Interviewer: The target is a MalT-like TPR region domain-containing protein from Hyphomonadaceae, possibly one domain of it: MAQIAMIEGRYEEAETYLLGALANVGIYYRPRGFDHLSYIADLAENRALADDFEGAQAYLDQAQTVIDQFHGEEGVWHPKLVMAEALLVAKRDGAEAGEAYLRESGMTSQIVSRSLIGSFGWERLGTLGVNTAAL

The starting design is a 68-residue minibinder: SDEEALDARVEKVLANEDYFFEEAVYRVLSFIIKKGLNISDAALKKAFRRLAKHYGMEDNEEVQALLN

The two are predicted to dock like this:
Amino acid sequence: MAQIAMIEGRYEEAETYLLGALANVGIYYRPRGFDHLSYIADLAENRALADDFEGAQAYLDQAQTVIDQFHGEEGVWHPKLVMAEALLVAKRDGAEAGEAYLRESGMTSQIVSRSLIGSFGWERLGTLGVNTAAL
Amino acid sequence: SDEEALDARVEKVLANEDYFFEEAVYRVLSFIIKKGLNISDAALKKAFRRLAKHYGMEDNEEVQALLN
Repeated sequence: MAQIAMIEGRYEEAETYLLGALANVGIYYRPRGFDHLSYIADLAENRALADDFEGAQAYLDQAQTVIDQFHGEEGVWHPKLVMAEALLVAKRDGAEAGEAYLRESGMTSQIVSRSLIGSFGWERLGTLGVNTAAL
Repeated sequence: SDEEALDARVEKVLANEDYFFEEAVYRVLSFIIKKGLNISDAALKKAFRRLAKHYGMEDNEEVQALLN
């Protein structure tokens, strides 16, 4: 539902759905888990698509707080967060900056193709000029 | 070796009773990325088949797309 709205450029509708979904995620996920972070990553992506780069960064900062607070010892970045930040960097700073971010992050086409995050974000980065074929 | 590190991570993830399949996948992927591991496609598929088997997800169509 939110992904369709984001594809069609209905960013306020997408955000409303995502905030509702986030509010309904149980806090019982230990480590609070990929669903919580997954929705925050989608919110950041949606803001970046809407050219609200400060809003996108705010959601990425929120995700880091969740990671620090609920995932503690592992300090694990969620793969969707890497993709959302790559989108933000590519749109704000240009395709070369987005590609550099992905190289530094370790995200590769192999990881994307073998992950539950799907190929849509990867394809979108390519449309923005990020050289995903070389990753 | 990187494959041994991956195998150890998979075993640690599978030992946690609070995880579910999608979380386990992300924790393995995040480990690979964070540690900069060099993992062959075959080794990655093997790891994900182990996760899918443990969580009873082998027959799920979306999961099969990831494994093949």

Where does it sit?

Designer: Binder helix 2 lies against target F34, the stretch from E74 to P79, and hydrophobic I111, L116 and I117. Helix 3 meets target Q110 and R114, and helix 4 reaches R114 and L116. All structures and outcomes here are computed predictions, untested by experiment.

Interviewer: What do the binder mutations V25K, R27E and I33K do together?

Designer: Predicted affinity increases greatly, and this design becomes the baseline for further mutations. V25 and I33 offer only hydrophobic contact, whereas K25 hydrogen-bonds to the backbone of target S115, and K33 bonds to that of G106 while resting against W77. E27 gives up the arginine's bonds to target H71 and E74 and lies against F34. The lysines may suit exposed backbone carbonyls, but no single mutation can take the credit.

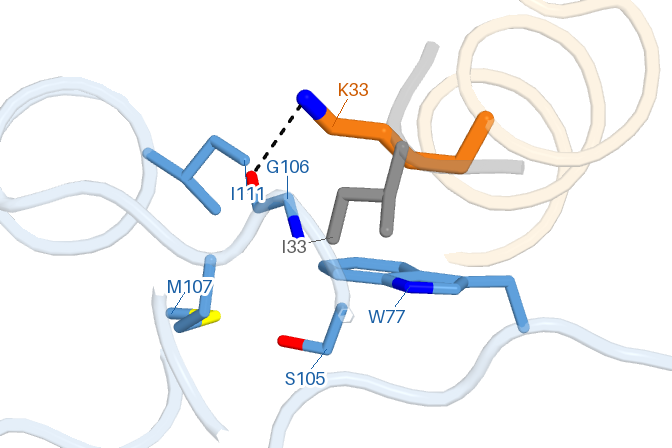
I33K beside target W77, G106 and I111, with the old side chain gray, the new one orange and target residues blue. Here and below, any dashes link polar atoms that lie close in one sampled model; only those that persist from model to model count as bonds in the text.

Interviewer: What about K34P?

Designer: The calculation strongly disfavors it. Binder K34 hydrogen-bonds to the backbone of target E74 and touches G75 and W77. Proline cannot donate that bond and may distort helix 2, though the model gives no reliable placement to confirm this.

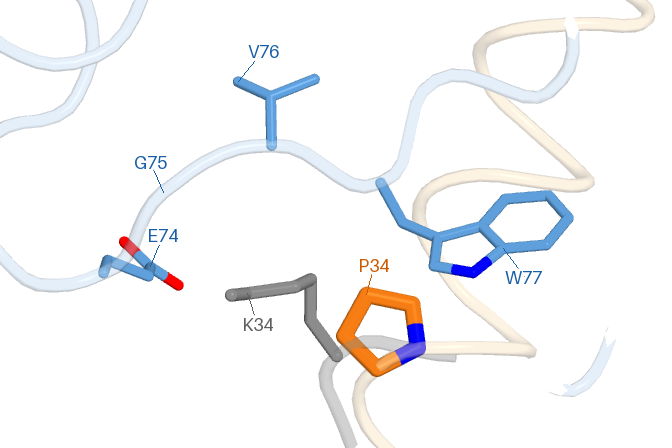
K34P beside the target loop from E74 to W77.

Interviewer: And D41L, in helix 3?

Designer: It is far less likely to bind, by the model. Binder D41 forms a salt bridge with target R114 and a hydrogen bond with Q110. The mutant's position is uncertain, but a nonpolar leucine can supply neither interaction.

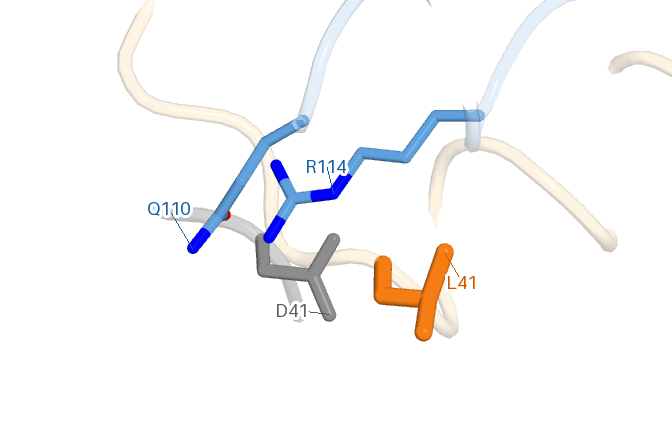
D41L with target Q110 and R114.

Interviewer: How does a design with E22H, L29M and S40D fare?

Designer: It scores far below the baseline. Binder L29 rests on target I111, while binder E22 and S40 only graze target I117 and Q110, respectively. Disturbed packing at position 29 is one possibility, but without a dependable complex the cause stays open.

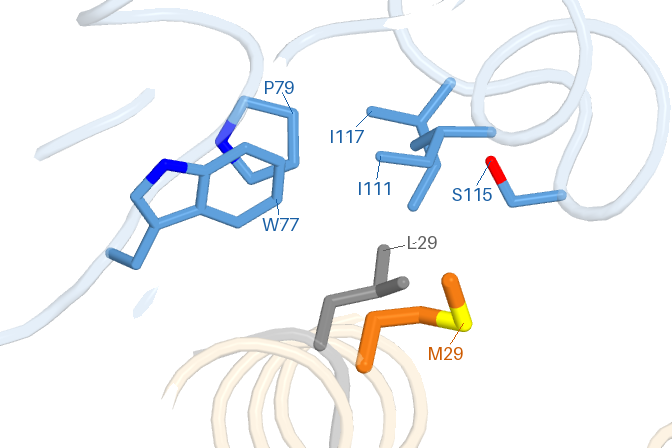
L29M among target W77, P79, I111 and I117.

Interviewer: What happens with R9Y, E27R, D41K and A42S?

Designer: Predicted affinity decreases sharply. Binder Y9 and S42 make no lasting target contact, and R27 touches target F34 as E27 does. K41 still meets target Q110 but replaces the salt bridge to R114 with a positive charge. That is a plausible cause, although this design doesn't isolate it.

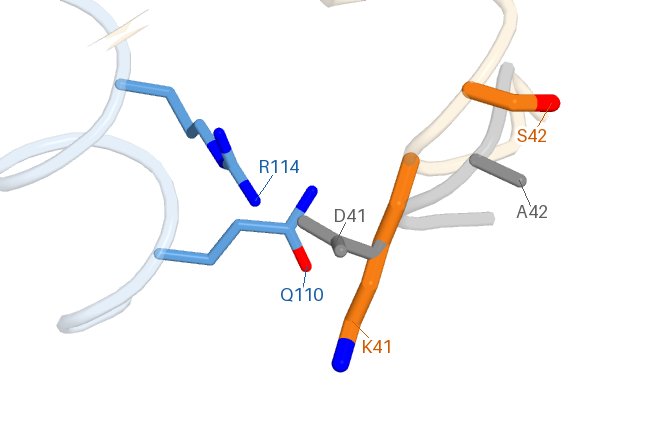
D41K and A42S near target Q110 and R114.

Interviewer: And E22V, S30Y and K45W?

Designer: Together they are predicted to be very damaging, and no trustworthy arrangement emerges. In the baseline, binder S30 fits against target F34 and W77 and hydrogen-bonds to the W77 backbone, so tyrosine may be too large there. Binder K45 lies against target R114, where tryptophan also adds bulk. The effects can't be separated.

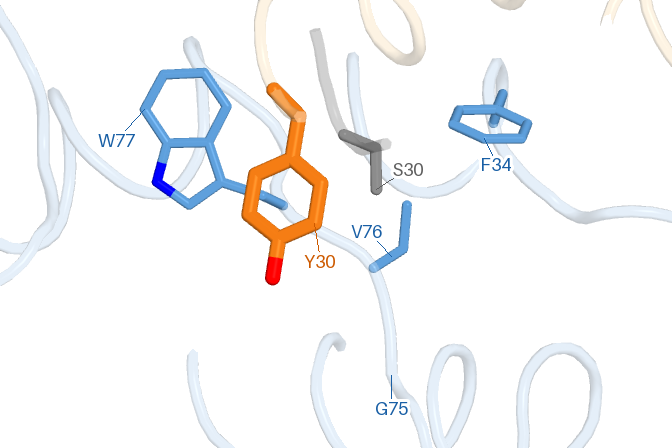
S30Y beside target F34, G75, V76 and W77.

Interviewer: What does L66I do in helix 4?

Designer: It is favored by the calculation and joins the baseline. Binder I66 keeps the hydrogen bond from its backbone to target R114, still touches L116, and now also presses against R114. Branching closer to the backbone may fit this surface better while preserving hydrophobic character.

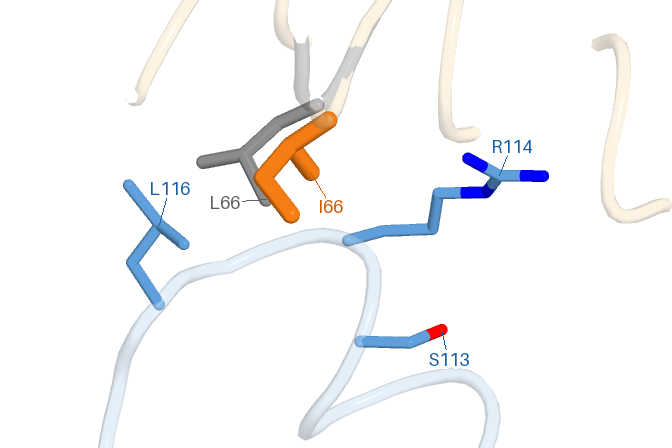
L66I with target S113, R114 and L116.

Interviewer: How about D41S?

Designer: That design scores far below the new baseline and cannot be placed with confidence. Serine is small and polar but neutral, so losing the salt bridge to target R114 is the likely cost.

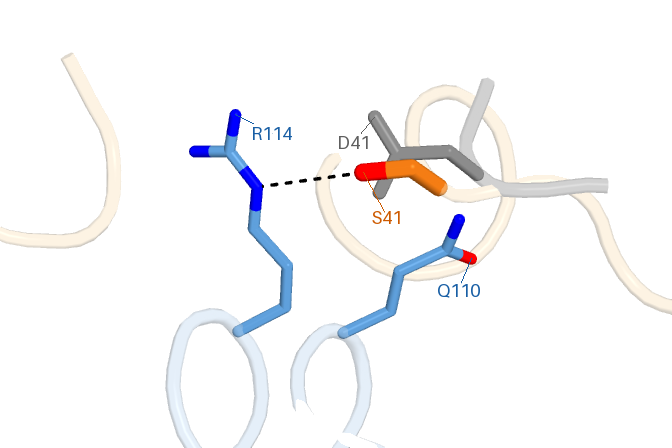
D41S next to target Q110 and R114.

Interviewer: What comes of R9Y, L14M and F20G?

Designer: Predicted affinity is about unchanged, so they aren't kept. Binder positions 9 and 14, in helix 1, stay off the interface. Glycine removes F20's contact with target Y29, while binder Y19 picks up target P31 and R32. Other contacts shift too, and gains may simply offset losses.

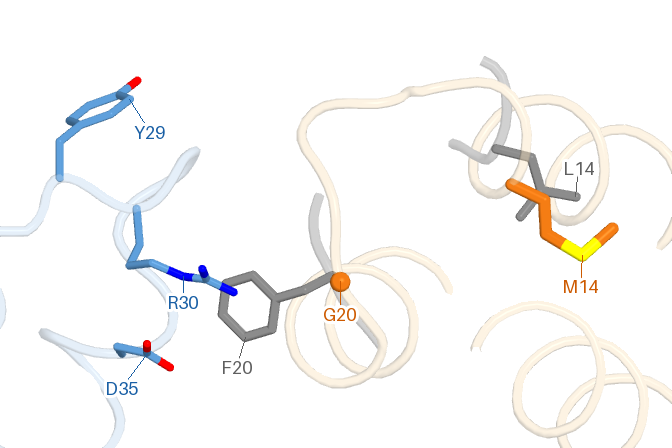
F20G and L14M with target Y29, R30 and D35.

Interviewer: And E23Q, K25I, L29I and K33L, all in helix 2?

Designer: By the model, this design is much less likely to bind. Q23 loses the glutamate's salt bridge to target R30, and I25 and L33 lose the lysines' hydrogen bonds to the target backbone at S115 and G106. I29 extends its packing to target P79 and I117, but that apparently cannot make up for the lost polar interactions.

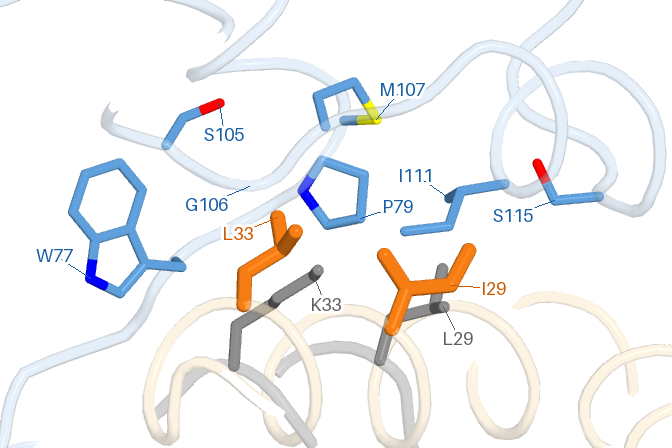
L29I and K33L among target W77, P79, G106, M107 and I111.

Interviewer: What about E27Q, K33R, I39T and V63L?

Designer: The set is heavily disfavored by the calculation, with no credible complex to inspect. Binder I39 and V63 have little or no target contact, whereas E27 touches target F34 and K33 engages target W77 and G106. Arginine's broader tip might not fit where lysine does, but any of these mutations could contribute.

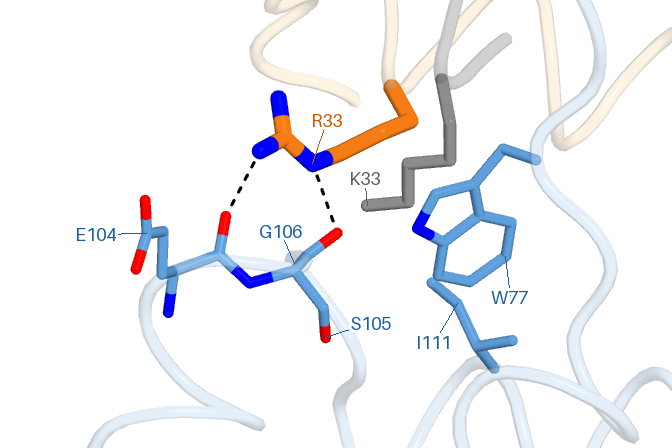
K33R near target W77, G106 and I111.

Interviewer: What does L14M do alone?

Designer: It is predicted to be tolerated, scoring about level with the baseline, which stays as it is. Neither side chain at this helix 1 position holds a contact with the target.

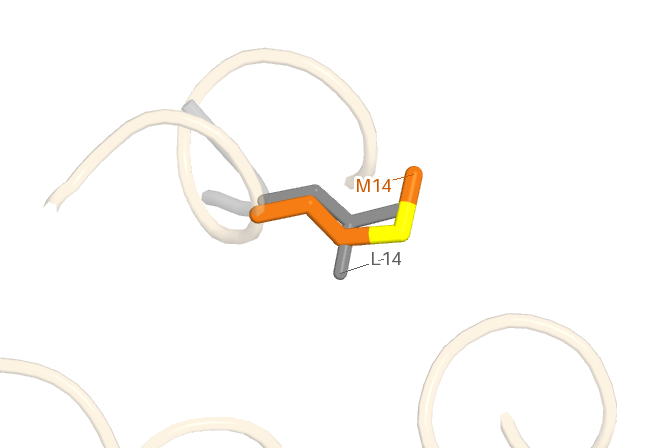
L14M, with no target residue near enough to draw.

Interviewer: And D41T?

Designer: Predicted affinity decreases steeply. Binder T41 hydrogen-bonds to target Q110, but the salt bridge to R114 is gone, and binder L44 loses its contact with Q110. A neutral hydrogen bond seems a poor substitute for the charge pair.

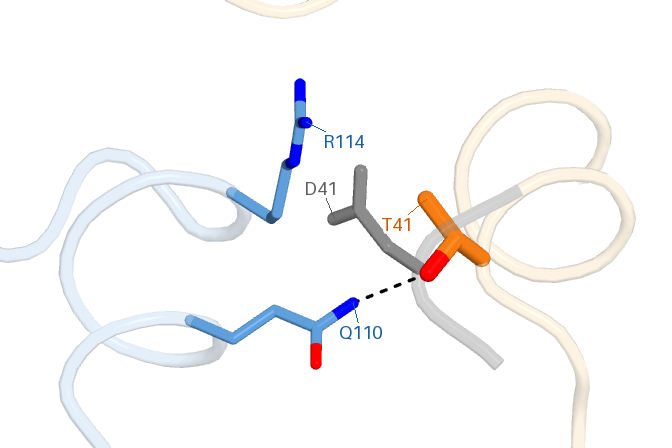
D41T beside target Q110 and R114.

Interviewer: How does K45F fare?

Designer: It scores far below the baseline. Binder K45 sits near target R114, another positive charge; phenylalanine removes that repulsion and lies against the arginine. Contacts are gained elsewhere too, so they don't explain this result.

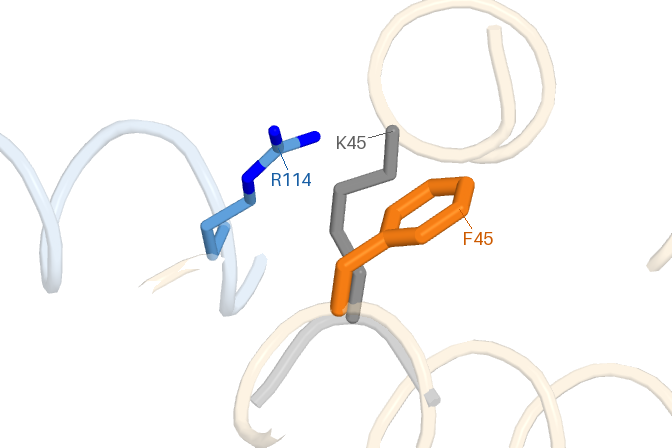
K45F next to target R114.

Interviewer: What about R9Y, L14M, F20G and K35E?

Designer: This design is more likely to bind, by the model, and becomes the baseline. The same set without K35E makes little difference, so K35E appears decisive in this combination. Binder K35 only brushes target E74, and E35 has no persistent contact, suggesting an indirect effect. Binder Y19 again gains target P31 and R32, and binder E27 now reaches R32 too, which may help.

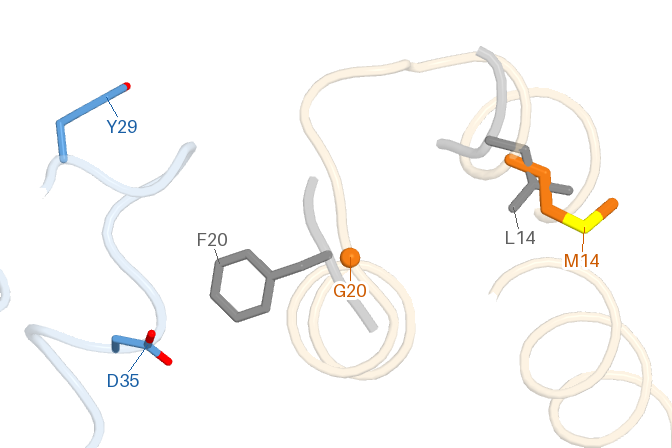
F20G and L14M with target Y29 and D35.

Interviewer: And D41S on this baseline?

Designer: It is disfavored by the calculation, though less severely than before. Binder S41 hydrogen-bonds to target Q110 and R114 but cannot form the salt bridge, and binder F48 loses its contact with R114. The negative charge still seems to matter.

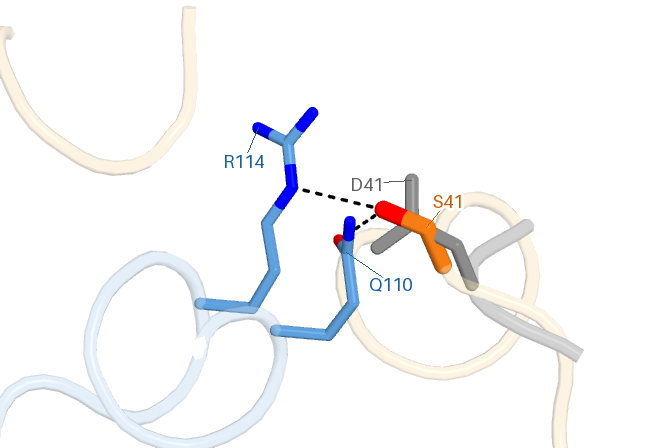
D41S with target Q110 and R114.

Interviewer: Which design is best overall?

Designer: The one carrying R9Y, L14M, F20G, V25K, R27E, I33K, K35E and L66I, which scores far above the start and has a confidently predicted interface: SDEEALDAYVEKVMANEDYGFEEAKYEVLSFIKKEGLNISDAALKKAFRRLAKHYGMEDNEEVQAILN

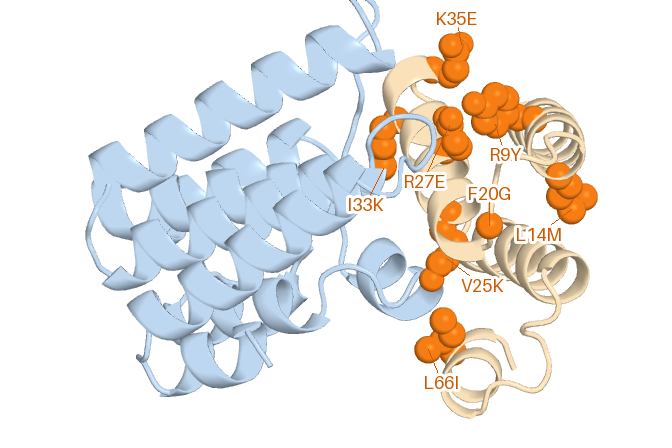
The whole final complex, with the target pale blue, the binder pale orange and side chains that differ from the start as orange spheres.

Interviewer: What does this target want from a binder?

Designer: The predictions favor a helix 2 with a hydrophobic center and polar anchors around it. Aromatic Y26 covers target F34, H78, P79 and I117, aliphatic L29 meets target W77 and I111, and small S30 bonds to the W77 backbone. Lysines at 25, 33 and 34 reach the target backbone at S115, G106 and E74, while glutamates at 23 and 27 pair with target R30 and R32.

Around target R114, they favor aspartate at binder position 41, supported by hydrophobic L44, F48 and I66. They argue against removing that negative charge, putting proline at 34, or replacing K45 with an aromatic residue. Bulk at 30 and hydrophobic replacements at 25 and 33 also look best avoided, though that evidence comes only from combined mutations.